Engineer: A tyrosine sits amid the mostly helical site on our target, the toxin ParE1/3/4 from Bacillota. The binder is a nanobody, numbered sequentially rather than by an antibody scheme.

Target: MSGHKVVYSEQAEKDLREIYEYIALTLLEPDIAKGQARRIMDAVVKLHHMPLRHQLYEKEPWRSKGLRVLPVDNYLVFYLPVEKQKTVAVVRIMYGGRNVEEQLLRTDTDK

Starting binder: QVQLQESGGGLVQPGGSLRLSCAASGTIDSIFWMGWYRQAPGKERELVASIIDDSFIRYAESVEGRFTISRDNVKNTLYLQMNSLKPEDTAMYYCRDIGTNSWGQGTQVTVSS

Computed backbone of the complex, before any changes:
Amino acid sequence: MSGHKVVYSEQAEKDLREIYEYIALTLLEPDIAKGQARRIMDAVVKLHHMPLRHQLYEKEPWRSKGLRVLPVDNYLVFYLPVEKQKTVAVVRIMYGGRNVEEQLLRTDTDK
Amino acid sequence: QVQLQESGGGLVQPGGSLRLSCAASGTIDSIFWMGWYRQAPGKERELVASIIDDSFIRYAESVEGRFTISRDNVKNTLYLQMNSLKPEDTAMYYCRDIGTNSWGQGTQVTVSS
């Protein structure tokens, strides 16, 4: 099936790297870090197919912008389907127990 | 716990090519996210290219289109194919395993006429 191209923003890539580094280098669990990053990346790849299937983020302005949330373990992947370009832009990847709203307010979604 | 050894550096003329290798040994089962970095004299070490597993690749803008990172999971070796080399590519090149923050000792690349 011809699907959407899935891309990571610079911030989303940084988010993924920081998750990986924290588990690997701070928690000293490199095998767990590998598994977590792989599960997040595998789930993100699947967004090429039917990217509108996950819930919109509840709060404005993100809901009106079409921001969607993909949970992976204890992490939340925030993404924007850009239908005109047949692209899914991964905007942020965050641990669910952190200041999600504050981090989203600092995010540039125009990329 | 991960040991990295670079090879393949040398002296080359502008426009030439080199292929760097980074052999990994030790506790290699954890290897996942690796990169090539470089450091020119008097400058800070900078990222050249990185690869996650065998699928997510990033390049520095200064090398995109000229350099290619790849890995061979059977040989546990990371490669950097460097084409269209320029004098500004002259540096010590280092391999890094991000998950263990392990570095190789480096291999010198010199681009000079």

How do they meet?

Analyst: Every structure and binding outcome here is a computer prediction, with nothing measured. That tyrosine, target Y20, touches the binder's F32 and W33 in CDR1 and I98 in CDR3. From CDR2, I52 and F56 rest against target M41, while D53 and R58 form salt bridges with target R38 and E13 respectively.

Engineer: Is the first step, F32M with D53N, favourable for binding?

Analyst: No, it is predicted to be highly unfavourable. Binder F32 lies against target Y20, K34, A37 and R38, and binder D53 pairs with that arginine. With both ring and charge removed, no reliable pose emerges, so I cannot separate their effects. The starting design remains the current lead.

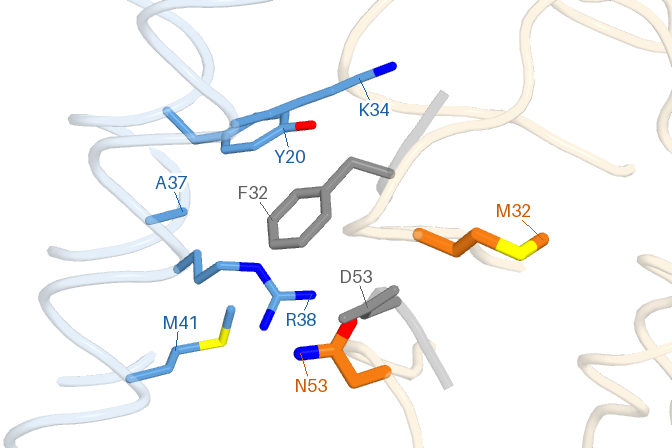
F32M and D53N near target Y20, K34 and R38, with old side chains gray, new ones orange and target residues blue. Dashes in these pictures mark polar contacts in a single prediction; some don't hold up in repeat predictions, and the text doesn't count them.

Engineer: What do I31G and I98L do to binding strength?

Analyst: Predicted strength decreases. Binder I31 only grazes target K34, and glycine makes no lasting contact. Position 98 trades target Y20 and E21 for R17. Leaving the tyrosine may cost more than binder D29 recovers through a new salt bridge to target K34.

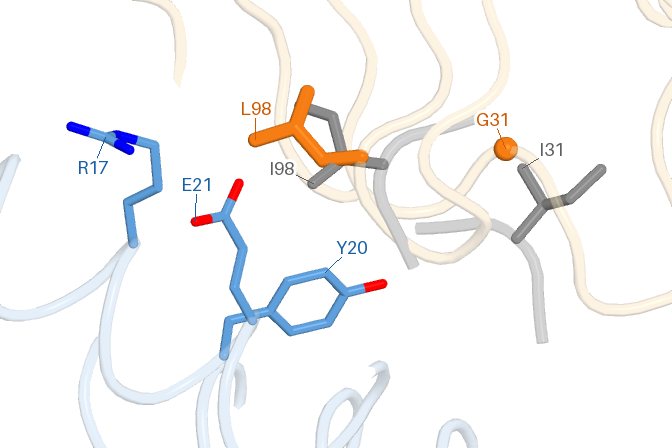
I98L and I31G, with target R17, Y20 and E21.

Engineer: Would you expect S30G with W33F to destabilise the complex?

Analyst: Yes, it is likely destabilised in the model. Glycine gives up the serine's contact with target P30, and the smaller ring at 33 keeps target R17 and Y20 but loses L16. Binder I52 picks up that leucine, yet binder R58 loses its salt bridge to target E13. Either edit could be responsible.

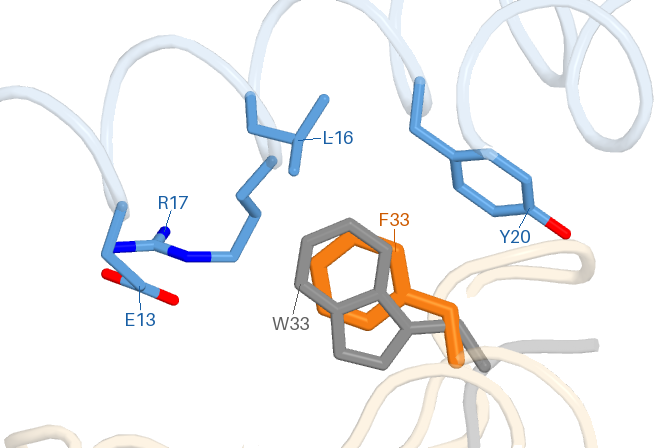
W33F beside target E13, L16, R17 and Y20.

Engineer: Quick check on D29R with F32Y: gain, loss or wash?

Analyst: A large predicted loss. Binder D29 has a backbone hydrogen bond with target K34, so an arginine there might meet repulsion. The added hydroxyl at 32 might also fit poorly near target A37. Both ideas are inferences, since this variant cannot be placed with confidence.

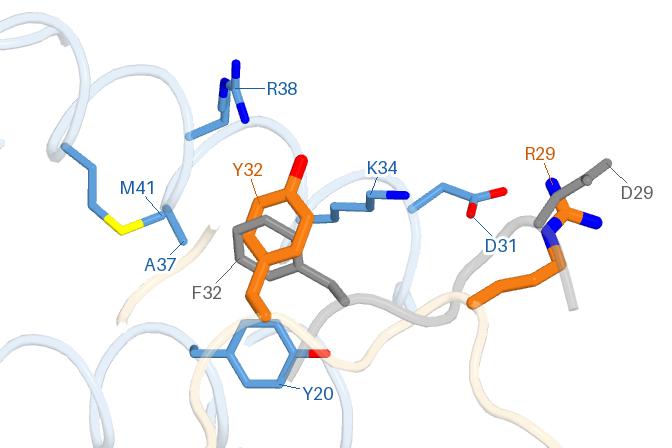
F32Y and D29R near target Y20, D31, K34 and R38.

Engineer: Say we put in F32D and R58N. Any real change?

Analyst: A heavy computed loss, with no dependable pose. Aspartate puts a charge where the binder's ring covers target Y20 and A37, and asparagine cannot keep the salt bridge to target E13. That plausibly undermines two loops at once.

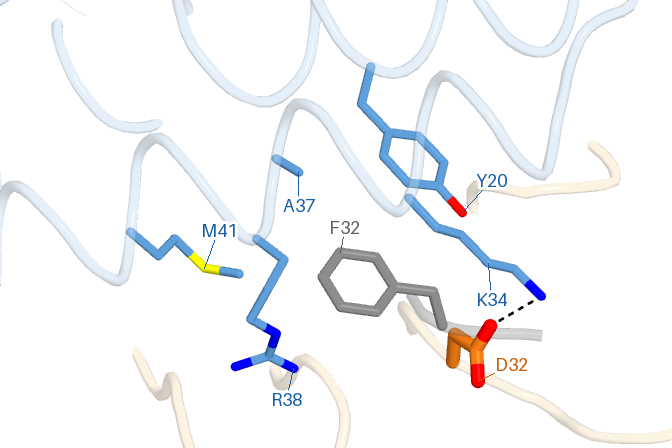
F32D among target Y20, K34, A37, R38 and M41.

Engineer: Will D29S and T100I let the binder engage more strongly?

Analyst: No, less strongly, by prediction. In CDR3, isoleucine settles against target L25, which threonine only brushes, but position 29 loses its hydrogen bond to target K34. The binder shifts: its S30 now bonds to that lysine, while its F32, W33 and R58 stop packing against target R38, Y20 and E13 respectively. The local gain appears too small to compensate.

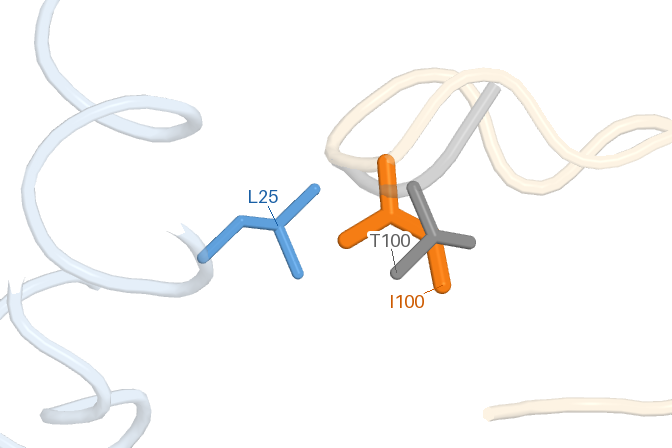
T100I beside target L25, with the old binder laid onto the new pose.

Engineer: Is F32W with F56I a favourable step?

Analyst: No, the prediction is unfavourable. Tryptophan keeps the old ring's contacts and adds target M41, while position 56 still touches target Y8 and M41. However, binder D53 loses its salt bridge to target R38, perhaps because the bulkier ring disturbs that arginine.

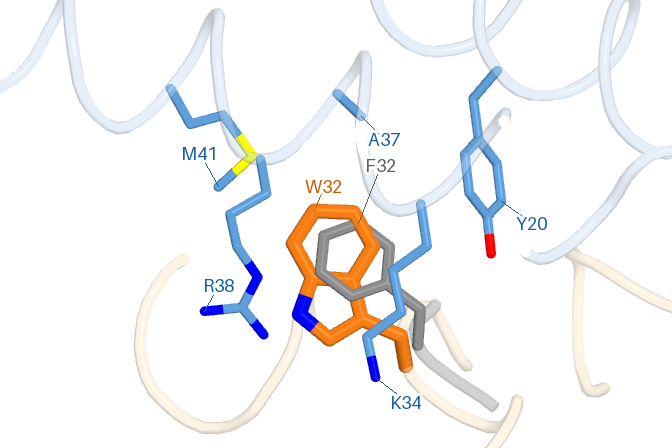
F32W among target Y20, K34, A37, R38 and M41.

Engineer: How do W33Y and S55R affect binding strength?

Analyst: Predicted strength increases, and both edits enter the current lead. Binder S55 has no stable contact, whereas arginine reaches across target M41 to a salt bridge with D42, despite the like charge of target R38 nearby. Tyrosine at 33 keeps target R17 and Y20 but drops L16. Elsewhere, binder T100 gains target P30, binder N101 loosens from target L25, and binder R58 leaves target E13 and sits near the positive R17. The new salt bridge may outweigh those costs, though neither edit is tested alone.

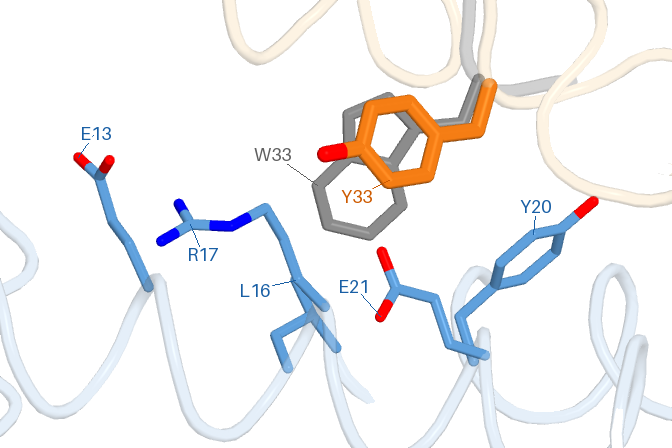
W33Y beside target L16, R17, Y20 and E21.

Engineer: Would D53G with R58N destabilise this new complex?

Analyst: Yes, it is expected to be less stable. Glycine abandons the salt bridge to target R38. Asparagine removes a like charge near target R17, but also most of the packing against it. Binder F32 gains target M41, apparently not enough to make up the difference.

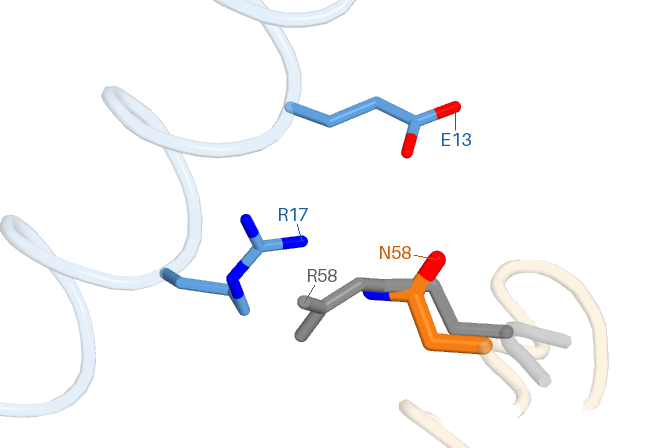
R58N near target E13 and R17.

Engineer: D53N with N101K: gain, loss or wash?

Analyst: A modelled loss. Neutral asparagine touches target M41 instead of pairing with R38. Lysine firms up the contact with target L25, and binder R55 reaches target Y8, but its salt bridge to target D42 goes, as does binder S30's contact with target P30. Losing both charge pairs probably matters most.

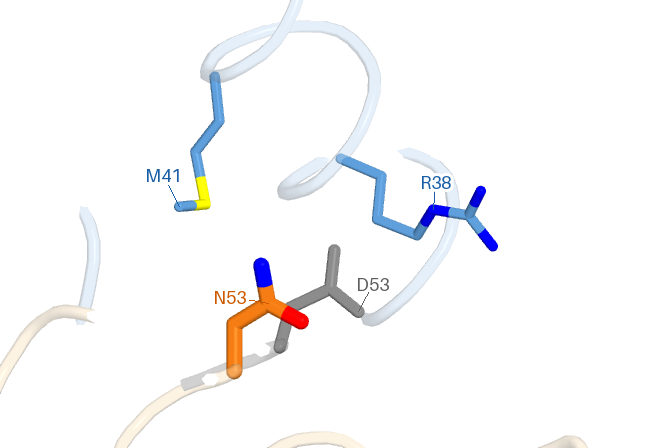
D53N beside target R38 and M41.

Engineer: Suppose we build in F32L and Y33N. Does binding change?

Analyst: It falls sharply in the prediction. Leucine keeps target Y20 and K34 and adds M41, but loses A37 and R38. Asparagine holds target Y20 and lets go of R17, which now hydrogen-bonds to binder S50. The smaller side chains seem unable to cover this helical surface as two broad rings do.

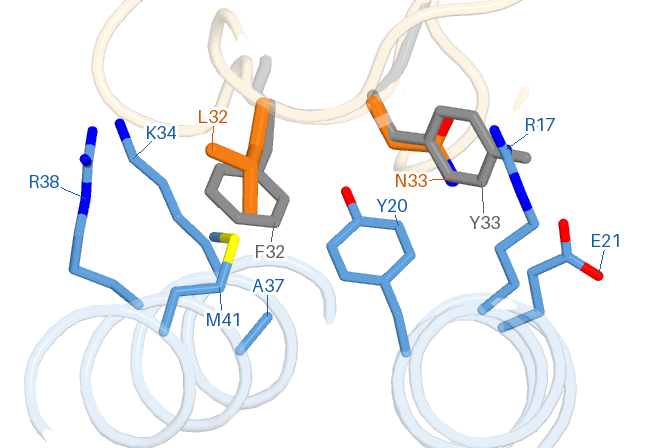
F32L and Y33N near target R17, Y20, K34, A37 and R38.

Engineer: Will D53E with N101V tighten the binder's hold?

Analyst: No, the computed hold is weaker. Glutamate preserves the salt bridge to target R38, while valine loses a faint contact with target L25. Binder D29 and Y33 gain hydrogen bonds to target R38 and E21, and binder F32 reaches target M41. Against that, binder R55 parts from target D42, and binder S30 from target P30. The longer acid may unsettle its CDR2 neighbour, but these mixed contacts give no clear explanation.

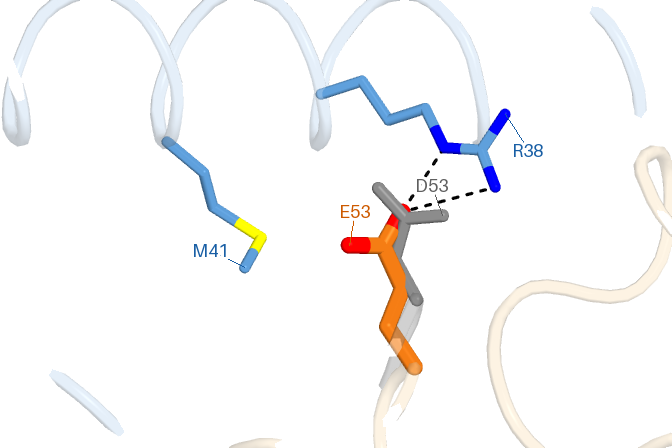
D53E beside target R38 and M41.

Engineer: Does F56I with I98V count as favourable?

Analyst: Yes, it is predicted to be favourable, and both edits join the current lead. Going into this step, binder F56 touches target Y8, E13, L16 and M41; isoleucine keeps all but L16. Position 98 only skims target Y20, E21 and L25 with either residue. The contacts do not explain the gain. F56I also appears in the earlier loss with F32W, which casts suspicion on the tryptophan, although the backgrounds differ.

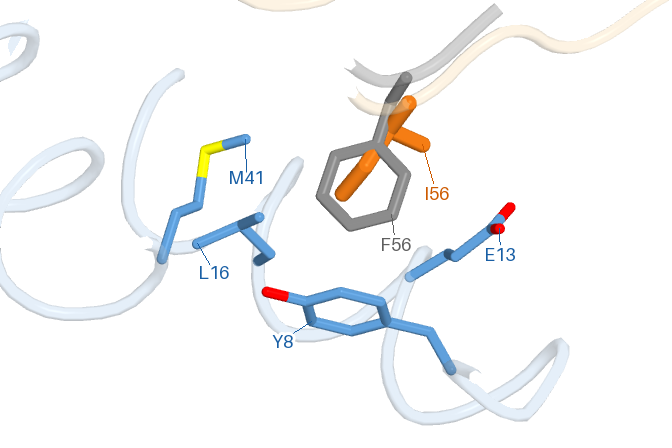
F56I among target Y8, E13, L16 and M41.

Engineer: What is the impact of Y33G and I52V on binding strength?

Analyst: Predicted strength drops steeply, and the pose becomes uncertain. Glycine removes the ring lying against target R17 and Y20 and may make CDR1 floppier, while valine shortens a side chain resting on target M41. Lost packing at both places is a plausible cause.

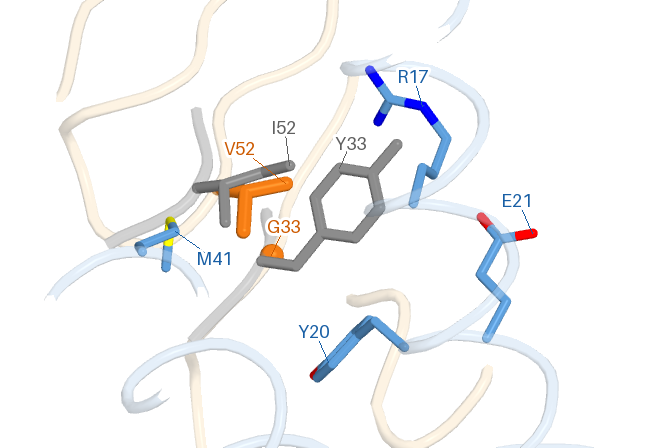
Y33G and I52V near target R17, Y20, E21 and M41.

Engineer: Would you expect R55Q with G99Y to destabilise the complex?

Analyst: Yes, severely, according to the model. Glutamine still touches target M41 and avoids the like charge of R38, but forfeits the salt bridge to D42. In CDR3, G99 lies lightly against target Y20, A24, L25 and P30, whereas tyrosine packs against P30 alone. Binder R58 also comes off target R17. The missing charge pair, the added bulk or both could be responsible.

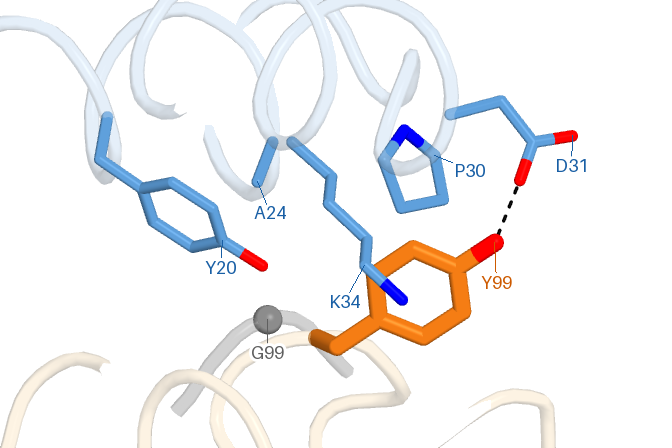
G99Y near target Y20, A24, P30, D31 and K34.

Engineer: And Y33D with D53I: gain, loss or wash?

Analyst: A large predicted loss, with no trustworthy pose to inspect. A small acid replaces the ring against target R17 and Y20, and a hydrophobic residue replaces the partner of target R38. Each spot presumably loses the chemistry that suits it.

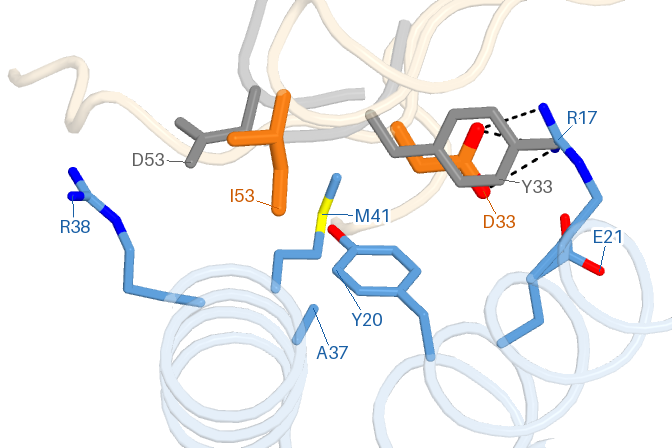
Y33D and D53I near target R17, Y20, R38 and M41.

Engineer: Which design comes out best overall?

Analyst: The current lead, carrying W33Y, S55R, F56I and I98V. It is predicted to bind far better than the start, with a confidently modelled interface.

Final binder: QVQLQESGGGLVQPGGSLRLSCAASGTIDSIFYMGWYRQAPGKERELVASIIDDRIIRYAESVEGRFTISRDNVKNTLYLQMNSLKPEDTAMYYCRDVGTNSWGQGTQVTVSS

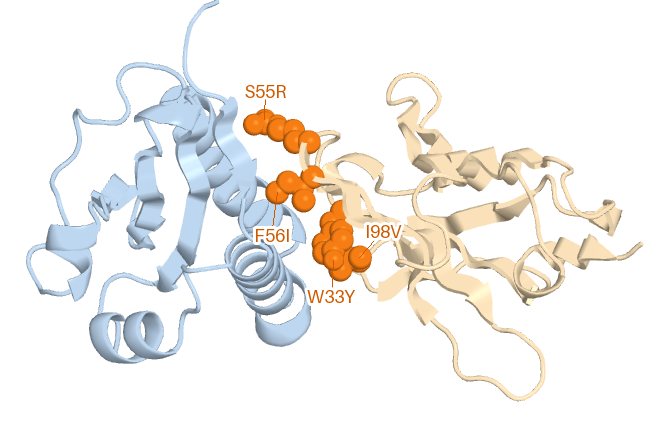
The whole final complex, with the target pale blue, the binder pale orange and side chains that differ from the start as orange spheres.

Engineer: So what does this target want from a binder?

Analyst: The predictions favour two aromatic rings in CDR1: phenylalanine at 32 against target Y20, K34, A37 and R38, and tyrosine at 33 against target R17 and Y20, where tryptophan also fits. In CDR2, they favour hydrophobic residues at 52 and 56 around target M41, with 56 reaching Y8. Beside these sit two charge pairs, binder D53 with target R38 and binder R55 with target D42. CDR3 makes only light contact in the best design, with valine at 98 and glycine at 99.

Because the edits come in pairs, advice on any single position is an inference. Still, every step that replaces binder F32 or D53 is predicted to weaken binding, even with close relatives such as tyrosine or glutamate. The predictions also argue against small residues at 33, and against adding CDR3 bulk while giving up polar contacts in the other loops.